Designing a minibinder against a Clostridium YhcG domain

The target is a YhcG N-terminal domain-containing protein from Clostridium, possibly just one domain of it. Its site is mostly helical, mixing aliphatic and aromatic side chains with polar and basic ones.

Target sequence: MSKEIINTTEELSSLYKNVSALIETTKERVYHSVNSELVLLYWNIGKTIKEDIIKVERAGYGEKVVAALAKELSEQYGRGYSKSNLFRMVQFYEAFPKGEIVATLSQQLTWSYLRKLYQ

The binder has 67 residues and meets the site with four strands and their loops.

Starting sequence: EEEKETEVELTNEKGERYRLKVTQLDDDTFELVLRRIDKGGKETEFSMKLFIFFSLKKKKKKKKKKK

Predicted starting complex, target first:
Amino acid sequence: MSKEIINTTEELSSLYKNVSALIETTKERVYHSVNSELVLLYWNIGKTIKEDIIKVERAGYGEKVVAALAKELSEQYGRGYSKSNLFRMVQFYEAFPKGEIVATLSQQLTWSYLRKLYQ
Amino acid sequence: EEEKETEVELTNEKGERYRLKVTQLDDDTFELVLRRIDKGGKETEFSMKLFIFFSLKKKKKKKKKKK
């Protein structure tokens, strides 16, 4: 086993560890940005459904529209848009109707995570 | 390691405290818990699951790596 092979392996291991840390840090940053945006998205979907469908239409028809929406969204975007989840998003909006509060908290999620990364 | 949570808090001018906690449940799923605590101590809590439906990366489905 030559010293050159050992040295290269140690240099590669150190380089790999450093680059992997950068990659993992970036992945964490991206995930926190995504969850911040998902919070706002779900709240806004709930608001849109409440204001544009539930308040405007009679309850039986509104539920059918939401069910059809859930089917279309699930086909296009995948998990998370079942009828029960869409109504849960409406409940989100109804429980916390002040959008500025939700937006500020969502932005703080990203900032709080960035602070952890630098500790 | 799988459970990563972040919690943030805001107090508004009226003294109402809002606490938002998001916990990562797996690669594409998070749990949201949002609480409001008014000055009288009354608490309102809401929770739900959040699912990533888009990726900034080309996510080739992370399929089958477990099966």
């Amino acid at each position: 086993m030559s010293k050159e092979i050992i040295n290269t392996t140690e240099e590669l291991s150190s380089l790999y560890k450093n680059v992997s840390a950068l990659i993992e840090t970036t992945k964490e940053r991206v995930y926190h940005s995504v969850n911040s945006e998902l919070v706002l998205l779900y709240w806004n979907i709930g608001k849109t459904i409440k204001e544009d469908i539930i308040k405007v239409e009679r309850a039986g028809y509104g539920e059918k529209v939401v069910a059809a929406l859930a089917k279309e969204l699930s086909e296009q975007y995948g998990r998370g848009y079942s009828k029960s989840n869409l109504f849960r998003m409406v409940q989100f909006y109804e429980a916390f109707p002040k959008g500025e509060i939700v937006a500020t908290l969502s932005q703080q999620l990203t900032w709080s995570y960035l602070r952890k990364l630098y500790q | 390691e799988e459970e990563k949570e972040t919690e943030v808090e805001l107090t508004n001018e009226k003294g109402e405290r809002y606490r938002l906690k998001v916990t990562q449940l797996d690669d594409d799923t998070f749990e949201l818990v949002l609480r409001r605590i008014d000055k009288g101590g009354k608490e309102t809590e809401f929770s739900m699951k959040l699912f990533i439906f888009f990726s900034l990366k080309k996510k080739k489905k992370k399929k089958k790596k477990k099966k």

All structures and outcomes here come from computed predictions, not from measurements. Each mutant is made from, and compared with, the baseline, meaning the best design so far.

Q: Say we engineer T6N/L34K/M48Q into the binder. Gain, loss, or no real change in binding?

A: A large predicted loss. In the baseline, binder T6 touches target L109, L34 touches target F96, and M48 lies against target Y42, R88, M89 and F92. The mutant cannot be placed reliably, so its contacts are unknown. Putting a charged lysine against a nonpolar surface is a plausible cost, but no single edit is isolated.

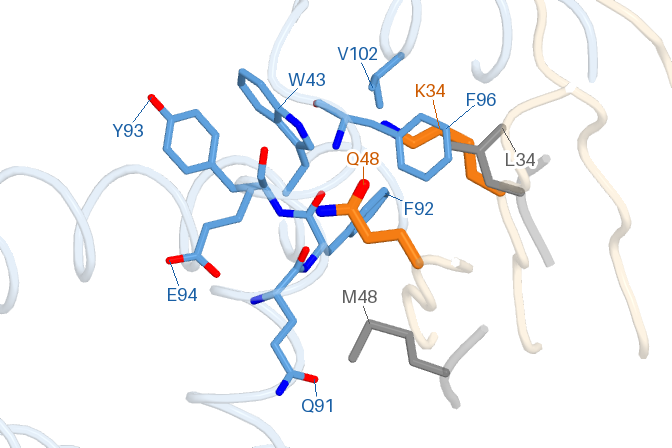
M48Q and L34K laid onto the earlier pose near target residues including F92 and F96, with old side chains gray, new ones orange and target residues blue. These views use one predicted model apiece and draw its polar contacts as dashes; only those that persist from model to model count as bonds in the text.

Q: Is complex formation favoured or disfavoured by L56Q?

A: Neither, by prediction, so the baseline stays. This loop leucine only grazes target V30, and glutamine finds no lasting partner. Binder F53 also loses its contact with target Y77, at no evident cost.

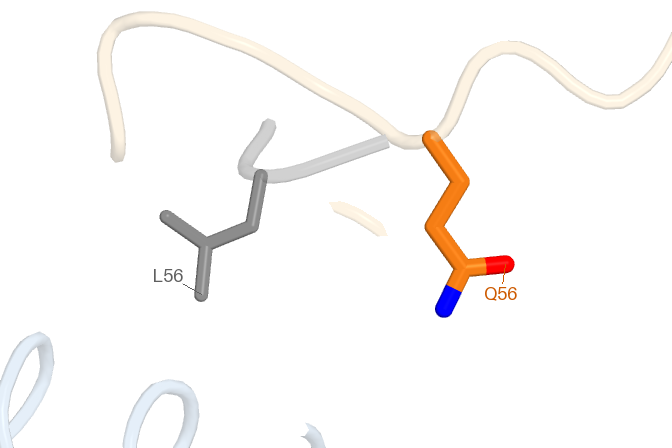
L56Q, with the old binder laid onto the new pose and no target residue near enough to draw.

Q: What would you expect from L10M/K14D/L56Q?

A: Expect stronger binding, and this mutant becomes the baseline. On the first strand, M10 keeps the leucine's contacts with target I101, T104 and L105. Loop residue 14 trades a positive charge near target K98 for a negative one in light contact, while Q56 skims target Q76 and Y77. Relief of repulsion is a likely contributor, though it is not tested alone.

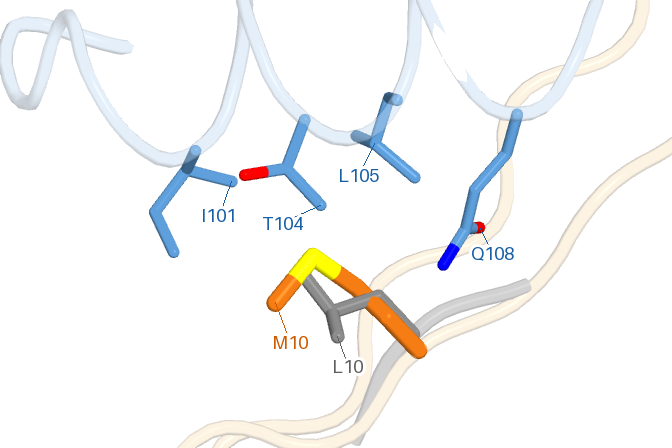
L10M beside target I101, T104, L105 and Q108.

Q: M10I/F46D/M48V: good idea or bad idea for binding?

A: Bad idea; predicted binding drops sharply. On the fourth strand, F46 lies against target R88, Q91, F92 and F96, whereas aspartate holds none of them. V48 reaches only target R88 and Q91, giving up Y42, M89 and F92. The binder shifts, I10 moves toward target F96 and E100, and binder Y18 and L20 leave target L105. Lost hydrophobic coverage probably matters, although the blame cannot be divided among the edits.

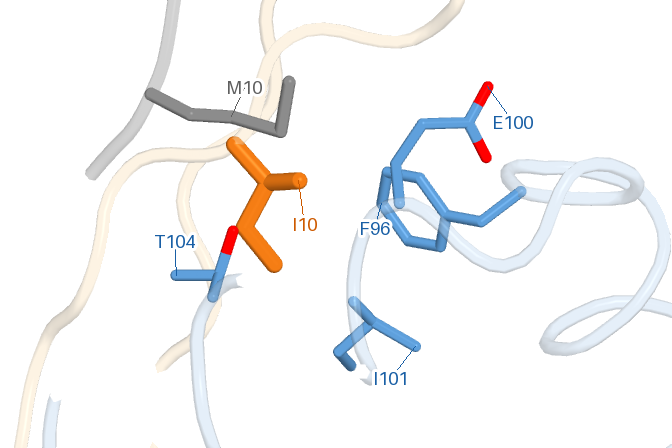
M10I near target F96, E100, I101 and T104, with the old binder laid onto the new pose.

Q: Does L34M make this a better or a worse binder?

A: A better one, as modelled, and the edit is kept. Leucine on the third strand touches target F96, while methionine also reaches F92 and L105. Binder L32 gains target V39 as well. The longer, flexible side chain seems to fill this hydrophobic patch more fully.

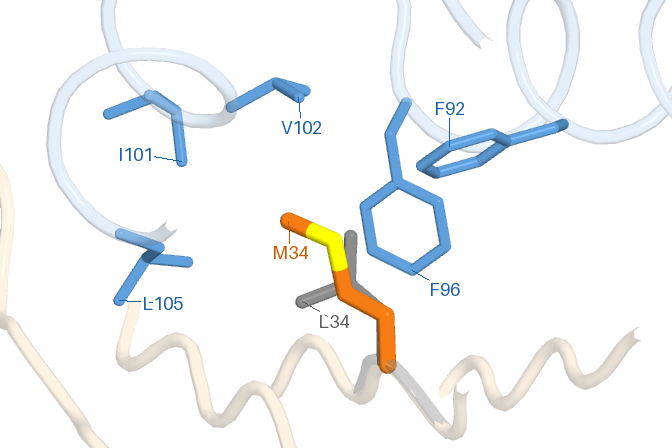
L34M among target F92, F96, I101, V102 and L105.

Q: Say we introduce V8F. Gain, loss, or no real change?

A: A large computed loss. Phenylalanine on the first strand meets the same target residues as valine, L105, Q108 and L109. However, the binder moves, breaking the salt bridge from its E16 to target K98 and the contact from its L32 to target V39. The ring is probably too bulky for the original fit.

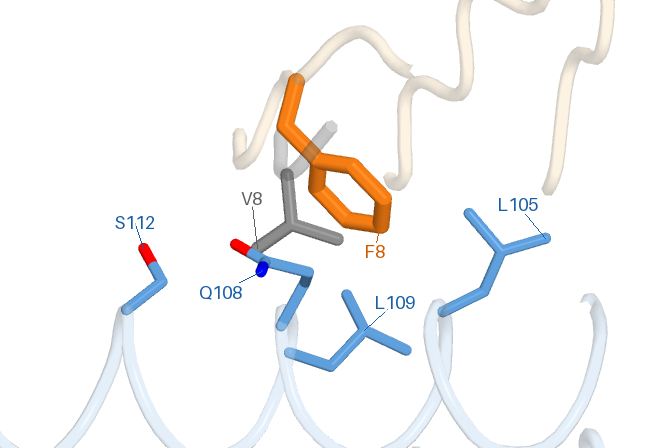
V8F beside target L105, Q108, L109 and S112.

Q: Is complex formation favoured or disfavoured by L20Y?

A: Strongly disfavoured in the prediction. Leucine on the second strand rests on target L105 and L109. Tyrosine adds target V39 and S106, but binder V8 loses target L105 and binder L32 loses target V39. The large ring may crowd its neighbours, so touching more residues need not mean fitting better.

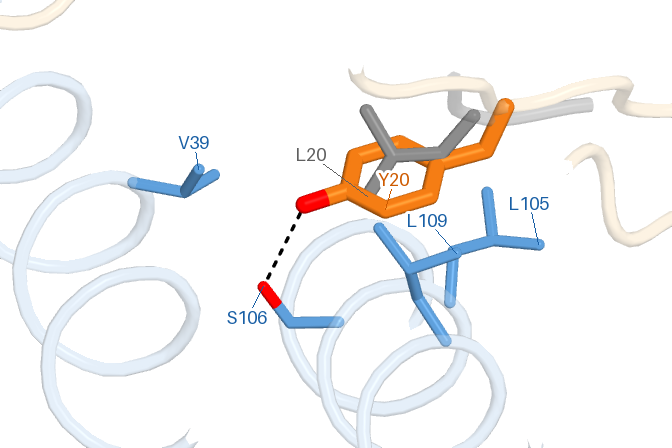
L20Y among target V39, L105, S106 and L109.

Q: What would you expect if M48Q were applied alone?

A: Expect roughly unchanged binding, and the baseline keeps methionine. Glutamine retains target Y42, R88 and M89, loses F92, and hydrogen bonds to the backbone of target N85. That bond may offset the lost packing. This suggests that M48Q alone does not explain the collapse of the first mutant.

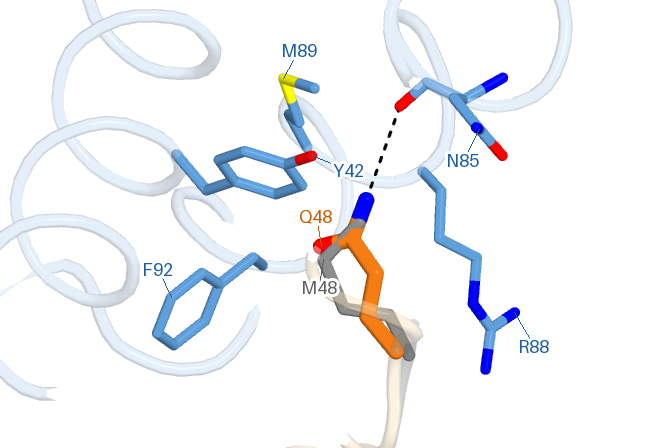
M48Q among target Y42, N85, R88, M89 and F92.

Q: E3V: good idea or bad idea?

A: Neither, really. Predicted binding holds steady, and the edit is dropped. The loop glutamate sits near a like charge, target E28, while valine has no persistent contact. Any repulsion here is apparently too weak to matter.

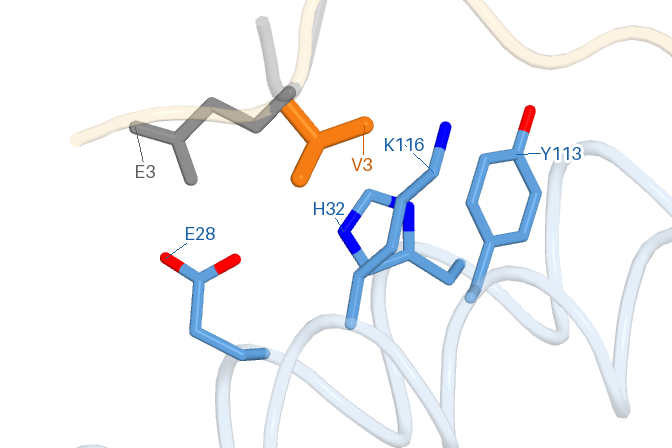
E3V with target E28, H32, Y113 and K116.

Q: Would you judge the binder better or worse with M34V?

A: Worse, by prediction. Valine keeps target F92 and F96 but falls short of L105, and the salt bridge that binder D14 makes with target K98 in the baseline disappears. A short, branched side chain seems a poorer fit than methionine.

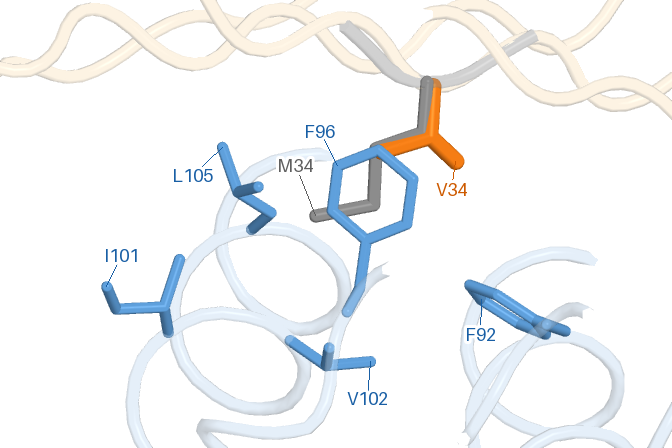
M34V among target F92, F96, I101, V102 and L105.

Q: Say we make Q56K. Gain, loss, or no real change?

A: No real predicted change, so Q56 stays. The loop glutamine just brushes target Y77, G78 and R79, and lysine settles on nothing. There seems to be little here to lose.

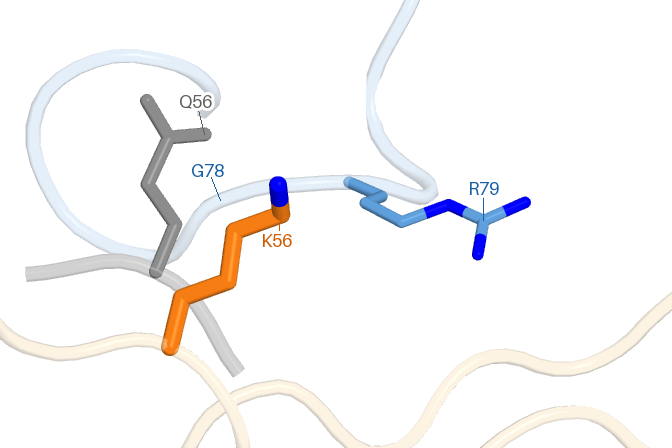
Q56K near target G78 and R79.

Q: Is complex formation favoured or disfavoured by M34I/F53Q/K58I?

A: Disfavoured, as computed. I34 touches the same target residues as methionine, F92, F96 and L105. Binder position 53 trades faint contacts with target L38, Y77 and Y81 for faint ones with Y77, G78 and R79, and position 58 has no stable partner either way. The bridge from binder D14 to target K98 is lost. Branching at 34 may hurt, as valine suggests, but the contacts single out no edit.

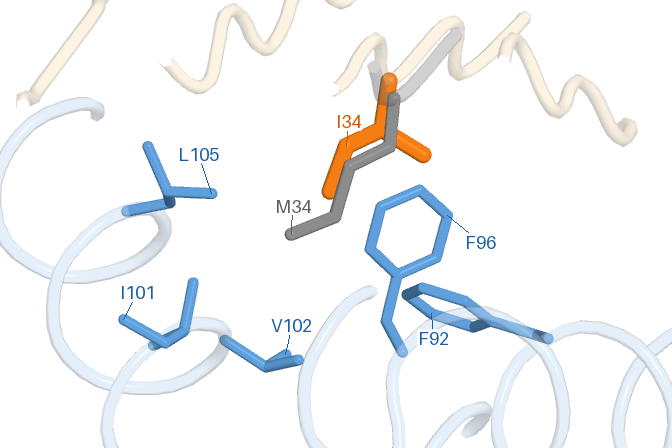
M34I among target F92, F96, I101, V102 and L105.

Q: What would you expect from R36Y?

A: Expect weaker binding. Arginine on the third strand lies against target F96 and hydrogen bonds to the backbone of target A95. Tyrosine preserves only the packing, and binder D14 loses its bridge to target K98. The missing polar links probably account for the decline.

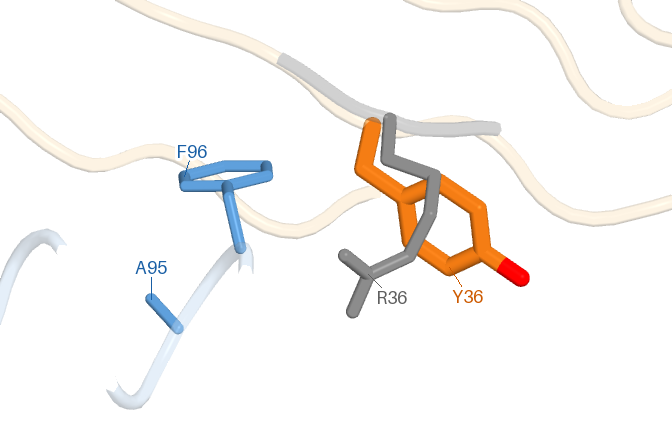
R36Y beside target A95 and F96.

Q: V8L/K49I/F53T: good idea or bad idea?

A: Bad idea; modelled binding drops. L8 keeps target Q108 and L109 but swaps L105 for S112. Binder position 49 still only skims target Y42 and N85, while T53 replaces the ring's light contacts with a hydrogen bond to the backbone of target Y77. Binder M34 gains target V102, but M10 loses target I101 and D14 its bridge to target K98. As with V8F, extra bulk at position 8 is a suspect, though here it is not isolated.

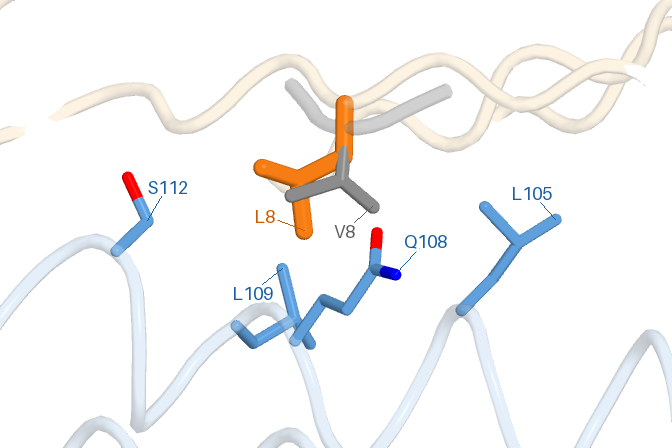
V8L beside target L105, Q108, L109 and S112.

Q: Does F30Q turn this into a better or a worse binder?

A: A better binder in the prediction, and the new baseline. Phenylalanine on the third strand leans on target Y31 and N35, whereas glutamine hydrogen bonds to N35. Binder F54 gains target V34, while binder L32 loses target V39. Pairing one amide with another plausibly suits this polar spot better than covering it with a ring.

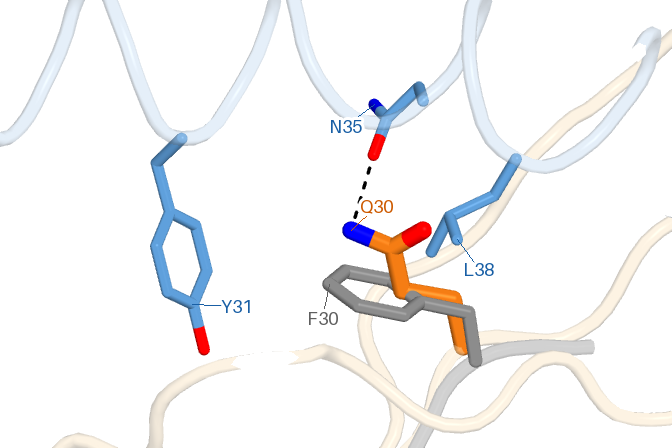
F30Q beside target Y31, N35 and L38.

Q: Say we engineer in D28E. Gain, loss, or no real change?

A: No real change is predicted, and the binder keeps D28. Both acids form a salt bridge from this loop to target R79, so the extra length appears to add nothing.

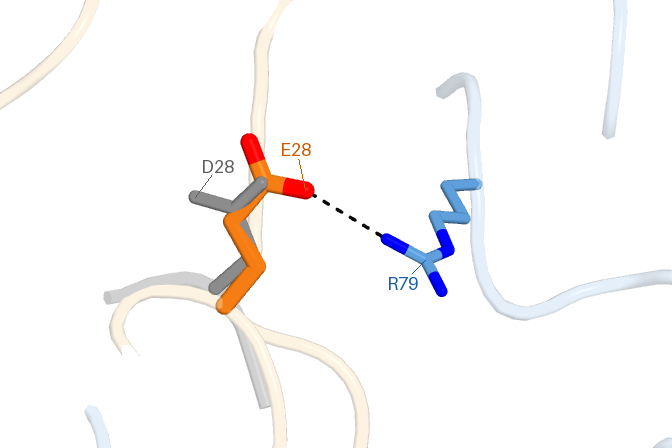
D28E beside target R79.

Q: Is complex formation favoured or disfavoured by K49R?

A: Neither, as modelled, so the baseline stands. Both basic side chains on the fourth strand make only glancing contact with target Y42 and N85. Binder L32 regains target V39 without evident benefit.

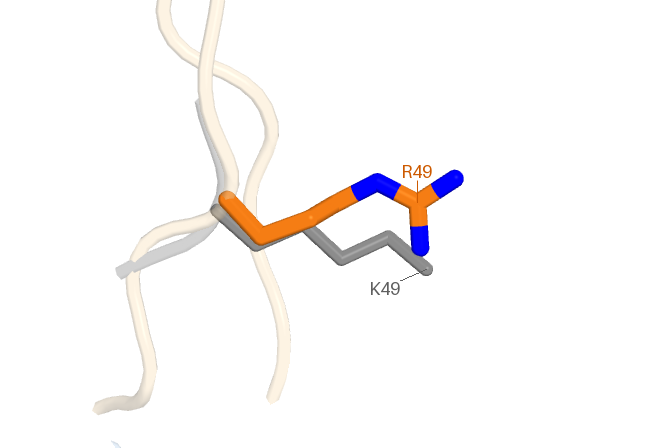
K49R, with no target residue near enough to draw.

The best design overall carries L10M/K14D/F30Q/L34M/Q56 in place of the starting residues, the last of these from L56Q. It is predicted to bind far better than the start, with a confidently modelled interface.

Final sequence: EEEKETEVEMTNEDGERYRLKVTQLDDDTQELVMRRIDKGGKETEFSMKLFIFFSQKKKKKKKKKKK

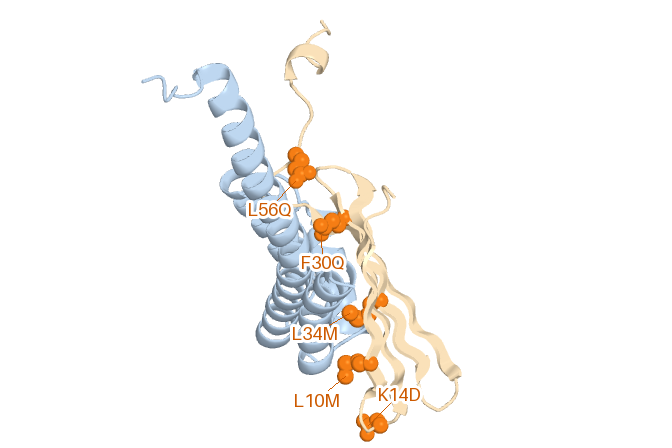
The final complex, with the target pale blue, the binder pale orange and side chains that differ from the start as orange spheres.

The predictions favour a closely fitted hydrophobic face on the binder's strands. Binder V8, M10, Y18, L20 and V22 cover the target surface around I101, L105 and L109. Binder L32, M34, F46 and M48 cover the region around target Y42, F92 and F96. Position 34 does best with flexible methionine, position 8 with small valine and position 20 with leucine, while 48 accepts methionine or glutamine.

Around that face, the predictions favour matched polar partners: acids at binder 14 and 16 for target K98, either acid at 28 for target R79, glutamine at 30 for target N35, and arginine at 36 for the backbone of target A95. Single edits at binder 3, 49 and 56 make little difference. Avoid aromatic rings at 8 and 20, valine at 34 and tyrosine at 36. Charges at 34 and 46 also look risky, although that evidence comes only from combined edits.